The starting design is a 63-residue minibinder of three helices, set against a C-type cytochrome associated with methanol metabolism in Alphaproteobacteria. Every structure and binding outcome here is a computer prediction, and none has been measured.

Target sequence: MAKEVKTPDGCITQEGAEFKDGKWVLPDGTPTFRVCKKDNNIVVDWATYNGYRRYHGECHVCHGPNGLGSTYAPALAESLKNMDYGTFLGVVASGRVRDAAGTKFVMPAFGDNKNVMCFINDLYVYLKARGDALPAGQLGGRNRDEKPEEAKAEEKACLGS

Starting binder: MSLYEYLKAMSKEERREYFKRTERNYMKALRKYKNGKGKRYLEIAKKIYLMVKATLLELEKED

Here is the predicted structure of the unmutated complex.
Amino acid sequence: MAKEVKTPDGCITQEGAEFKDGKWVLPDGTPTFRVCKKDNNIVVDWATYNGYRRYHGECHVCHGPNGLGSTYAPALAESLKNMDYGTFLGVVASGRVRDAAGTKFVMPAFGDNKNVMCFINDLYVYLKARGDALPAGQLGGRNRDEKPEEAKAEEKACLGS
Amino acid sequence: MSLYEYLKAMSKEERREYFKRTERNYMKALRKYKNGKGKRYLEIAKKIYLMVKATLLELEKED
């Protein structure tokens, strides 16, 4: 797992991150985040912002009975501190069932859900940022970089024009 | 935790069920792929399928 670094221009990202094809990636191709603090404002890269939107706007599966889904979001961010990218992909796509403290937890498999899978990298970088660099809170248009043209093209290629 | 460690913690039966779900995801992506539509979705599903398959083969060598 690459370590966090603080850039000279006031951003937090992972060591070795480069901007390629509209997104921040590590040398091995793993997607990563960039969270900047500018004039008391938080500005994140597009993928992190889009992950935020997709998680909170479309990801009702993170809600358990009686509102436990909100607690799943913090638990996932904490879990990602010790979970690599490949494990995240597997968990989201193929689900899991786990007994914990006498309660059976079921994470459904989302691998056949295009609205989840087409943004799985965005979800990953958002949750990773939440665990490593990004405070809790709402993000809006003032809090994100402009959407890259590459991101528009990838969405069309995944969702099917 | 790596994908290897994650899958290793499962029983052999759980790994089999896990792989079946991963396989179904890939087969569904393949069936939905038509005339170039959904190519990126298919690529994602294939990547995950191959990653899980390779990891499970590694686990079989250790078991």

The binder's N-terminus and first helix lie against target Thr87. Its second helix runs past target Gly90, Ser94 and Asp112, while its third covers target Leu89, Ala93 and Met117 and reaches Ala157 and Cys158. Each candidate mutates the best binder so far, called the baseline.

The first candidate is p.Tyr6Glu, replacing a first-helix ring that rests on target Thr87, Val91 and Arg96. Computationally, it binds more favorably than the starting design and becomes the baseline. Glu6 still touches Thr87 and forms salt bridges with target Arg96 and Arg98, while binder Lys37 gains contact with target Gly160. A carboxylate likely suits this pair of positive charges better than a ring does.

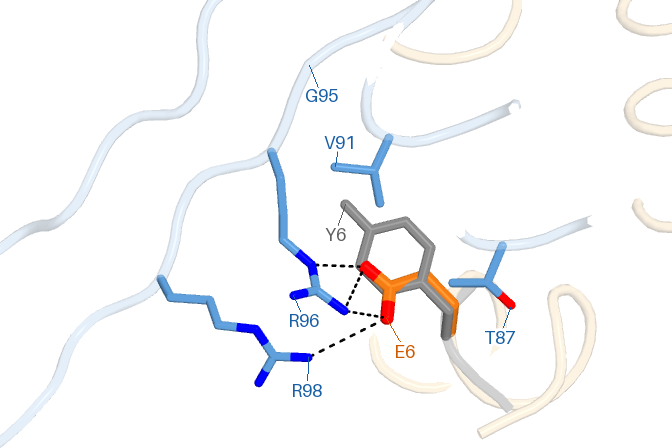
The p.Tyr6Glu site beside target Thr87, Arg96 and Arg98, with the old side chain gray, the new one orange and target residues blue. Only one of the repeated predictions is pictured each time, with dashes for its possible hydrogen bonds; only those that persist from model to model count as bonds in the text.

Next, p.Arg40Phe/p.Ile48Val alters the third helix. Arg40 forms a salt bridge with target Glu154, lies against Ala157 and Cys158, and shares a backbone hydrogen bond with Ala157. Ile48 covers target Leu89 and Ala93. The pair is predicted to leave the binder holding the target far less tightly. No reliable bound arrangement emerges, so the cause is uncertain, though removing a charge pair and shrinking a nonpolar contact could both contribute.

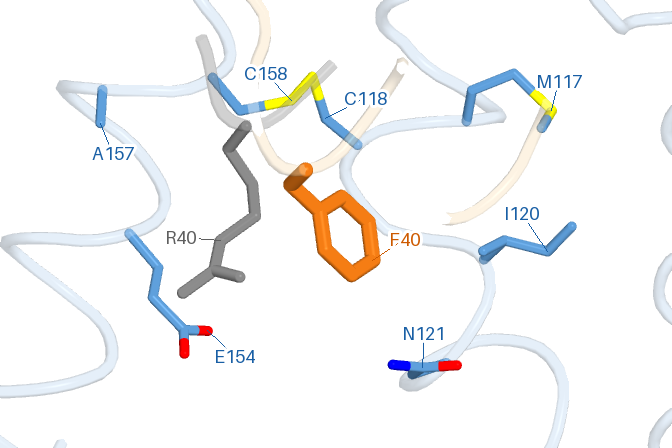
The p.Arg40Phe site near target Glu154, Ala157 and Cys158.

In p.Lys37Arg/p.Arg40Leu, the same arginine changes along with a loop lysine that touches target Gly160. Given these mutations, the candidate is expected to fall far short of the baseline. Arg37 only grazes target Ala157. Leu40 meets target Glu154 and Cys158 without the salt bridge or backbone hydrogen bond, which plausibly accounts for part of the loss.

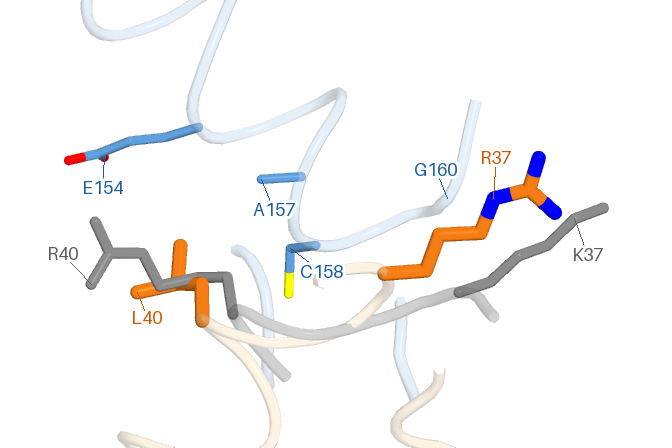
The p.Lys37Arg/p.Arg40Leu sites with target Glu154, Ala157, Cys158 and Gly160.

The candidate p.Asn25Asp/p.Arg40Leu pairs that leucine with a second-helix mutation, where Asn25 hydrogen-bonds to the backbone of target Ala93 and touches Gly111. The result is a much looser predicted binder than the baseline. Asp25 keeps only the Gly111 contact, binder Thr22 loses its hydrogen bond to target Ser94, and Leu40 again lacks the arginine's polar links. The shared leucine is a likely culprit, although it is never tested alone.

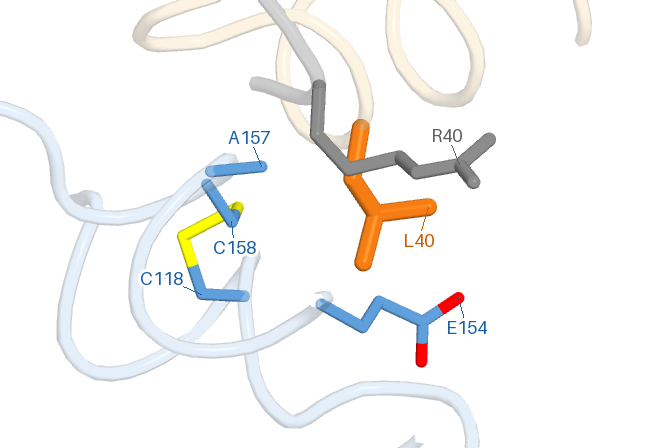
The p.Arg40Leu site among target Cys118, Glu154, Ala157 and Cys158.

The single mutation p.Ile44Phe enlarges a third-helix residue that sits on target Met117. In computation, this binder compares very unfavorably with the baseline. The ring keeps Met117 and reaches target Ile120 and Asn121, but binder Arg40 loses its backbone bond to target Ala157. The extra bulk may shift the helix, gaining contacts at the expense of a more useful one nearby.

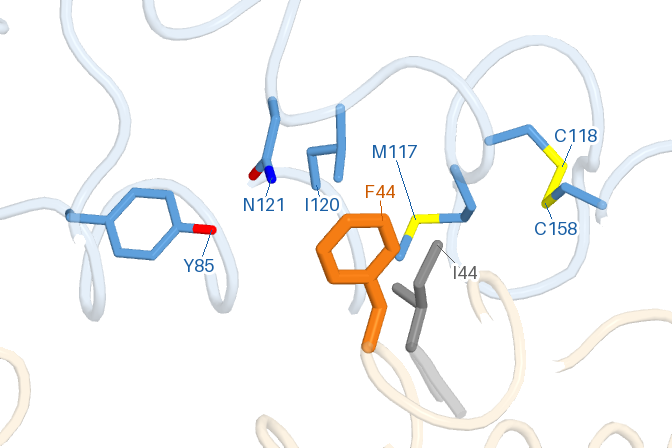
The p.Ile44Phe site with target Met117, Ile120 and Asn121.

In p.Tyr18Phe/p.Ala45Met, the second-helix tyrosine lies on target Gly90 and Ser94 and hydrogen-bonds to the Gly90 backbone, while the third-helix alanine has no lasting contact. The prediction is that these mutations leave the binder gripping the target far more tightly, and both enter the baseline. Phe18 keeps the packing without the hydrogen bond, and Met45 reaches target Gly111 and Met117. A flexible nonpolar chain probably fills unused space, though the two contributions cannot be separated.

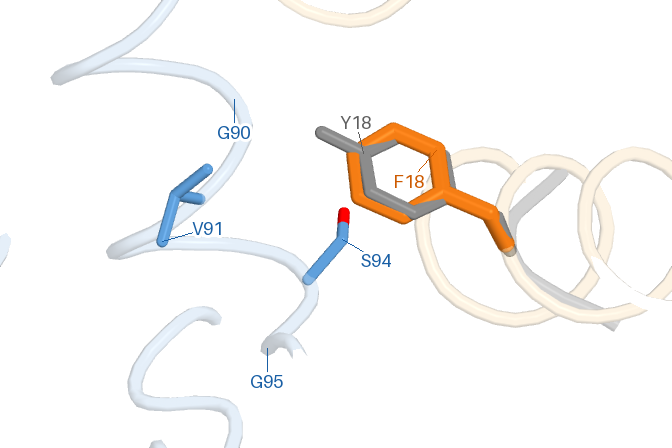
The p.Tyr18Phe site over target Gly90 and Ser94.

The candidate p.Leu3Ile/p.Phe18Gln/p.Lys28Ser/p.Ile48Leu spans all three helices. Leu3 touches target Thr87, Phe18 covers Gly90 and Ser94, Lys28 pairs with Asp112, and Ile48 rests on Leu89 and Ala93. With these changes, binding is expected to fall well below the baseline's. The binder cannot be placed with confidence. Exchanging the ring for a polar amide is one possible cause among several.

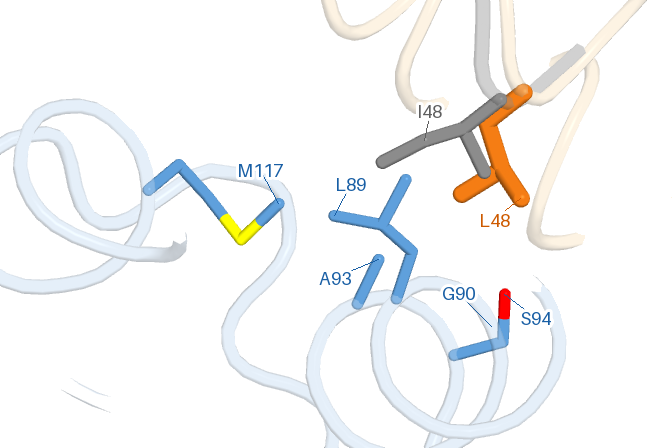
The p.Ile48Leu site near target Leu89, Gly90 and Ala93.

Next comes p.Ser2Asp/p.Asn25Asp/p.Tyr41Glu/p.Met45Arg. Ser2 bonds through its backbone to target Thr87, and Asn25 bonds to Ala93. Third-helix Tyr41 hydrogen-bonds to the backbone of target Gly111 and lies against Lys114, Met117 and Cys158, sharing Gly111 and Met117 with Met45. Computationally, this binder fares far worse than the baseline. It finds no dependable pose, perhaps because charged groups now occupy a closely packed patch where shedding water is costly.

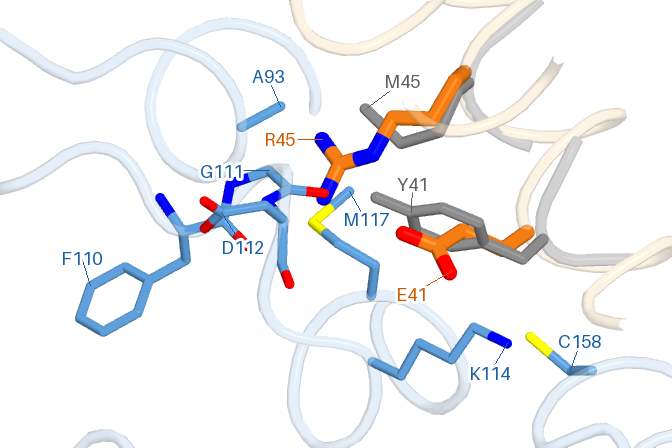
The p.Tyr41Glu/p.Met45Arg sites, overlaid on the baseline pose, with target Gly111, Lys114 and Met117.

In p.Asn25His/p.Arg40Glu/p.Met45Leu/p.Ile48Ala, the outgoing residues' target partners include Ala93, Glu154, Met117 and Leu89, respectively. The set probably leaves the binder much less tightly attached in the model. His25 keeps the Ala93 bond and adds one to target Asp112. However, Glu40 has no salt bridge, Leu45 misses Met117, and Ala48 touches Leu89 but no longer Ala93. These third-helix losses likely outweigh the added bond.

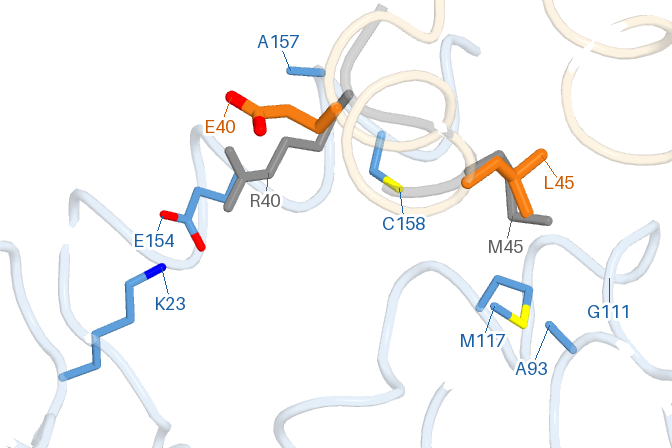
The p.Arg40Glu/p.Met45Leu sites with target Gly111, Met117 and Glu154.

The candidate p.Leu3Met/p.Gly38Met/p.Tyr41Ser/p.Ile44Ala changes the leucine on target Thr87, a loop glycine that skims the target near Lys114, and two residues covering target Met117. Given this combination, predicted binding falls far short of the baseline. Met3 keeps the Thr87 contacts and Met38 only brushes Lys114, while Ser41 and Ala44 lose steady contact altogether. Both are presumably too short to reach the target.

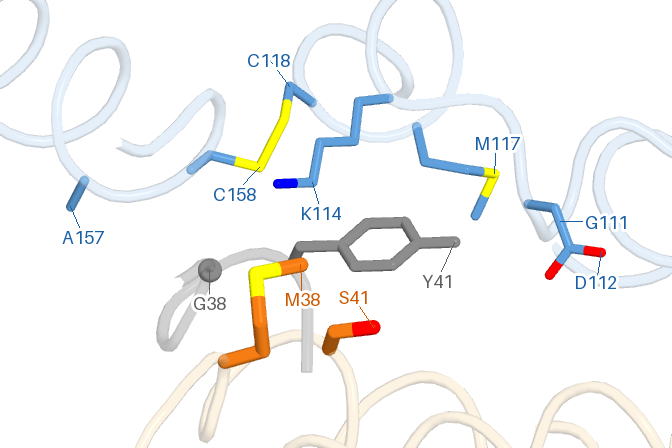
The p.Gly38Met/p.Tyr41Ser sites near target Gly111, Lys114, Met117 and Cys158.

With p.Phe19Tyr, a hydroxyl is added to a second-helix ring that has no stable target partner. The resulting binder is predicted to be about as tight as the baseline, which is retained. Tyr19 also stays clear of the target, which probably explains the indifference.

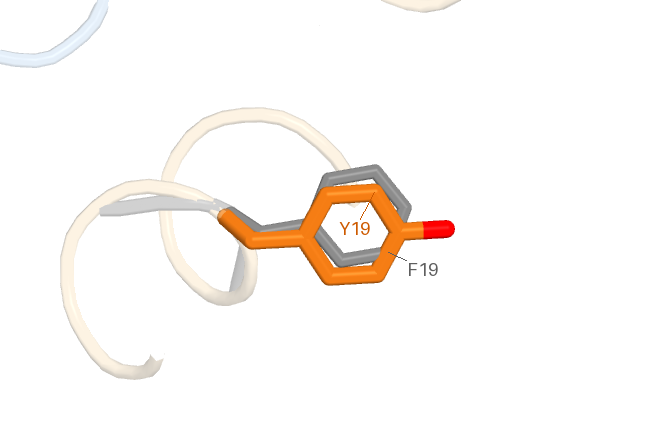
The p.Phe19Tyr site, with no target residue close enough to draw.

In p.Arg21Pro/p.Tyr41Phe/p.Met45Arg/p.Lys47Gln, Arg21 and Tyr41 start out hydrogen-bonded to the backbones of target Ser94 and Gly111, respectively. Met45 rests on target Gly111 and Met117, and Lys47 bonds to target Tyr85. Computed binding compares very poorly with the baseline. Pro21 and Phe41 retain packing but lose those bonds, and Gln47 scarcely reaches Tyr85. Arg45 bonds to Gly111 but leaves Met117, and binder Arg40 loses its backbone bond to target Ala157. Proline may also distort the second helix, so the blame is hard to assign.

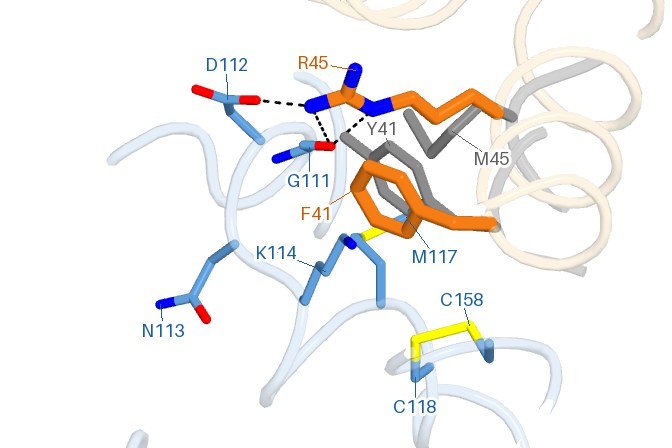
The p.Tyr41Phe/p.Met45Arg sites with target Gly111, Asp112, Lys114 and Met117.

The candidate p.Leu3Met/p.Glu6Asp/p.Lys32Met/p.Ile44Tyr replaces Leu3 on target Thr87, Glu6 at target Arg96 and Arg98, Lys32 at the fringe of target Asp112, and Ile44 on target Met117. These mutations are predicted to loosen binding greatly. The shorter Asp6 pairs with Arg96 alone, Met3 keeps only its backbone bond, and Met32 meets target Lys114. Tyr44 reaches target Ile120 and Asn121, while binder Arg40 loses its bond to target Ala157. This echoes Phe44 and suggests that a ring here displaces the helix.

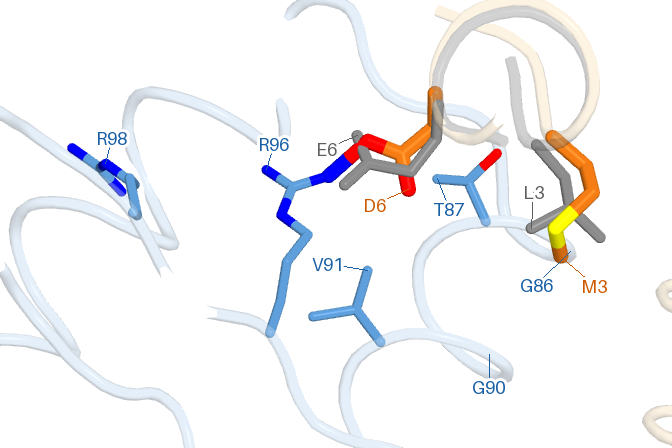
The p.Leu3Met/p.Glu6Asp sites beside target Thr87, Arg96 and Arg98.

In p.Ser2Asn/p.Glu23Leu/p.Asn25Gly/p.Asp63Glu, Ser2 and Asn25 hydrogen-bond to target Thr87 and Ala93, respectively, whereas second-helix Glu23 and terminal Asp63 make no steady contact. Given these mutations, the candidate is expected to surpass the baseline, and all four are carried forward. Asn2 keeps the backbone bond, Gly25 merely grazes target Gly111 and Asp112, and Leu23 and Glu63 remain off the interface. Binder Arg21 gains contact with target Ala109, and binder Lys28 trades its salt bridge with target Asp112 for a bond to that residue's backbone. These contacts do not clearly explain the gain.

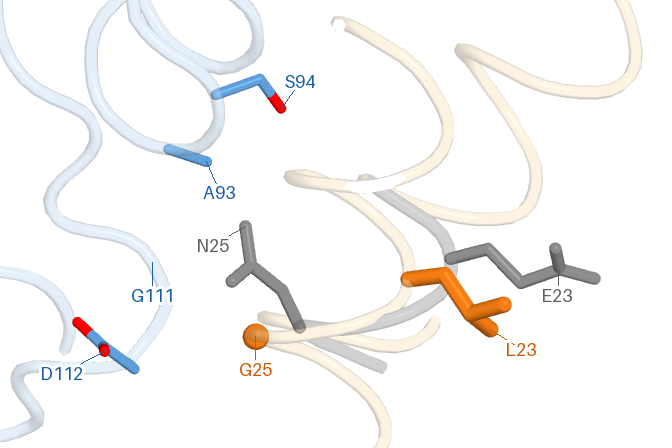
The p.Glu23Leu/p.Asn25Gly sites with target Ala93, Ser94, Gly111 and Asp112.

The candidate p.Glu6Pro/p.Phe18Thr/p.Arg40Gln/p.Tyr41Phe alters residues whose target partners include Arg96, Gly90, Glu154 and Gly111, respectively. It yields a far looser predicted binder than the baseline. No trustworthy complex is obtained. Plausibly, removing two salt bridges, a ring and a hydroxyl while putting proline in a helix is more than the interface tolerates.

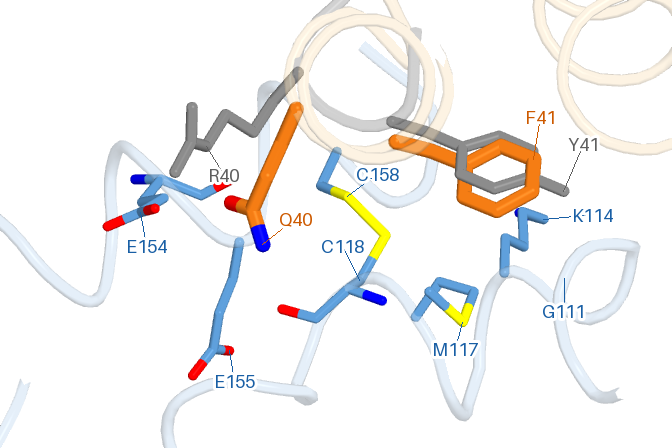
The p.Arg40Gln/p.Tyr41Phe sites, overlaid on the baseline pose, with target Gly111, Met117 and Glu154.

In p.Asn2Ile/p.Glu6Arg, the asparagine bonds through its backbone to target Thr87, and the glutamate touches Thr87 and Val91 and pairs with Arg96. Computationally, this candidate binds much less favorably than the baseline. Ile2 lies against target Met83, Asp84 and Thr87, but binder Met1 loses its backbone bonds to target Asn82, Asp84 and Thr87. Arg6 now sits near target Arg96, so charge repulsion and a dislodged N-terminus may both contribute.

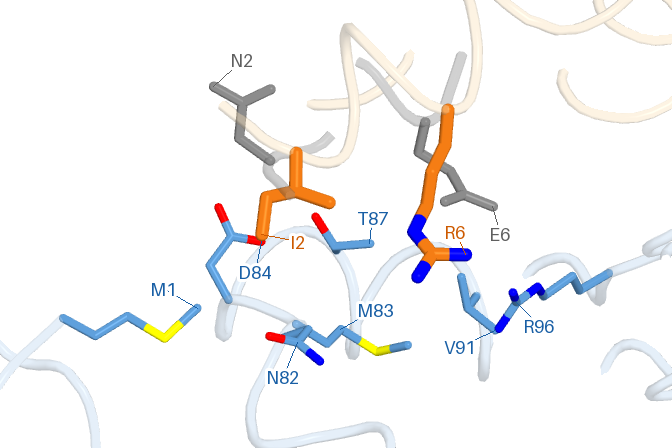
The p.Asn2Ile/p.Glu6Arg sites with target Met83, Asp84, Thr87 and Arg96.

The best design overall carries p.Ser2Asn/p.Tyr6Glu/p.Tyr18Phe/p.Glu23Leu/p.Asn25Gly/p.Ala45Met/p.Asp63Glu. It is predicted to bind far better than the starting design, with a confidently modelled interface.

Final binder: MNLYEELKAMSKEERREFFKRTLRGYMKALRKYKNGKGKRYLEIMKKIYLMVKATLLELEKEE

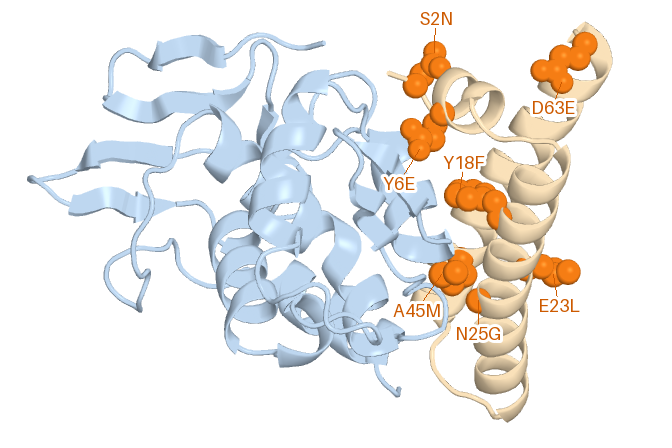
The whole final complex, with the target pale blue, the binder pale orange and side chains that differ from the start as orange spheres.

For this target, the predictions favor a closely fitted nonpolar center flanked by complementary charges. Binder position 6 is best served by glutamate facing target Arg96, the only gain traced to a single mutation. Position 40 favors arginine, paired with target Glu154 and bonded through its backbone to Ala157, although its replacements always come with other changes. Between them, the favored binder places Phe18 over target Gly90 and Ser94, Ile48 on target Leu89 and Ala93, and Tyr41, Ile44 and Met45 around target Met117, with the tyrosine bonded to Gly111. Hydrogen bonds from the binder's N-terminal backbone to target Thr87, and from its Arg21 and Thr22 to target Ser94, complete the fit, while the Asn25 bond appears dispensable.

The predictions disfavor an aromatic ring at binder position 44. On the less direct evidence of combined mutations, they also disfavor positive charge at 6, loss of arginine at 40, small or charged residues around target Met117, polar replacements for the ring at 18, and proline within the helices.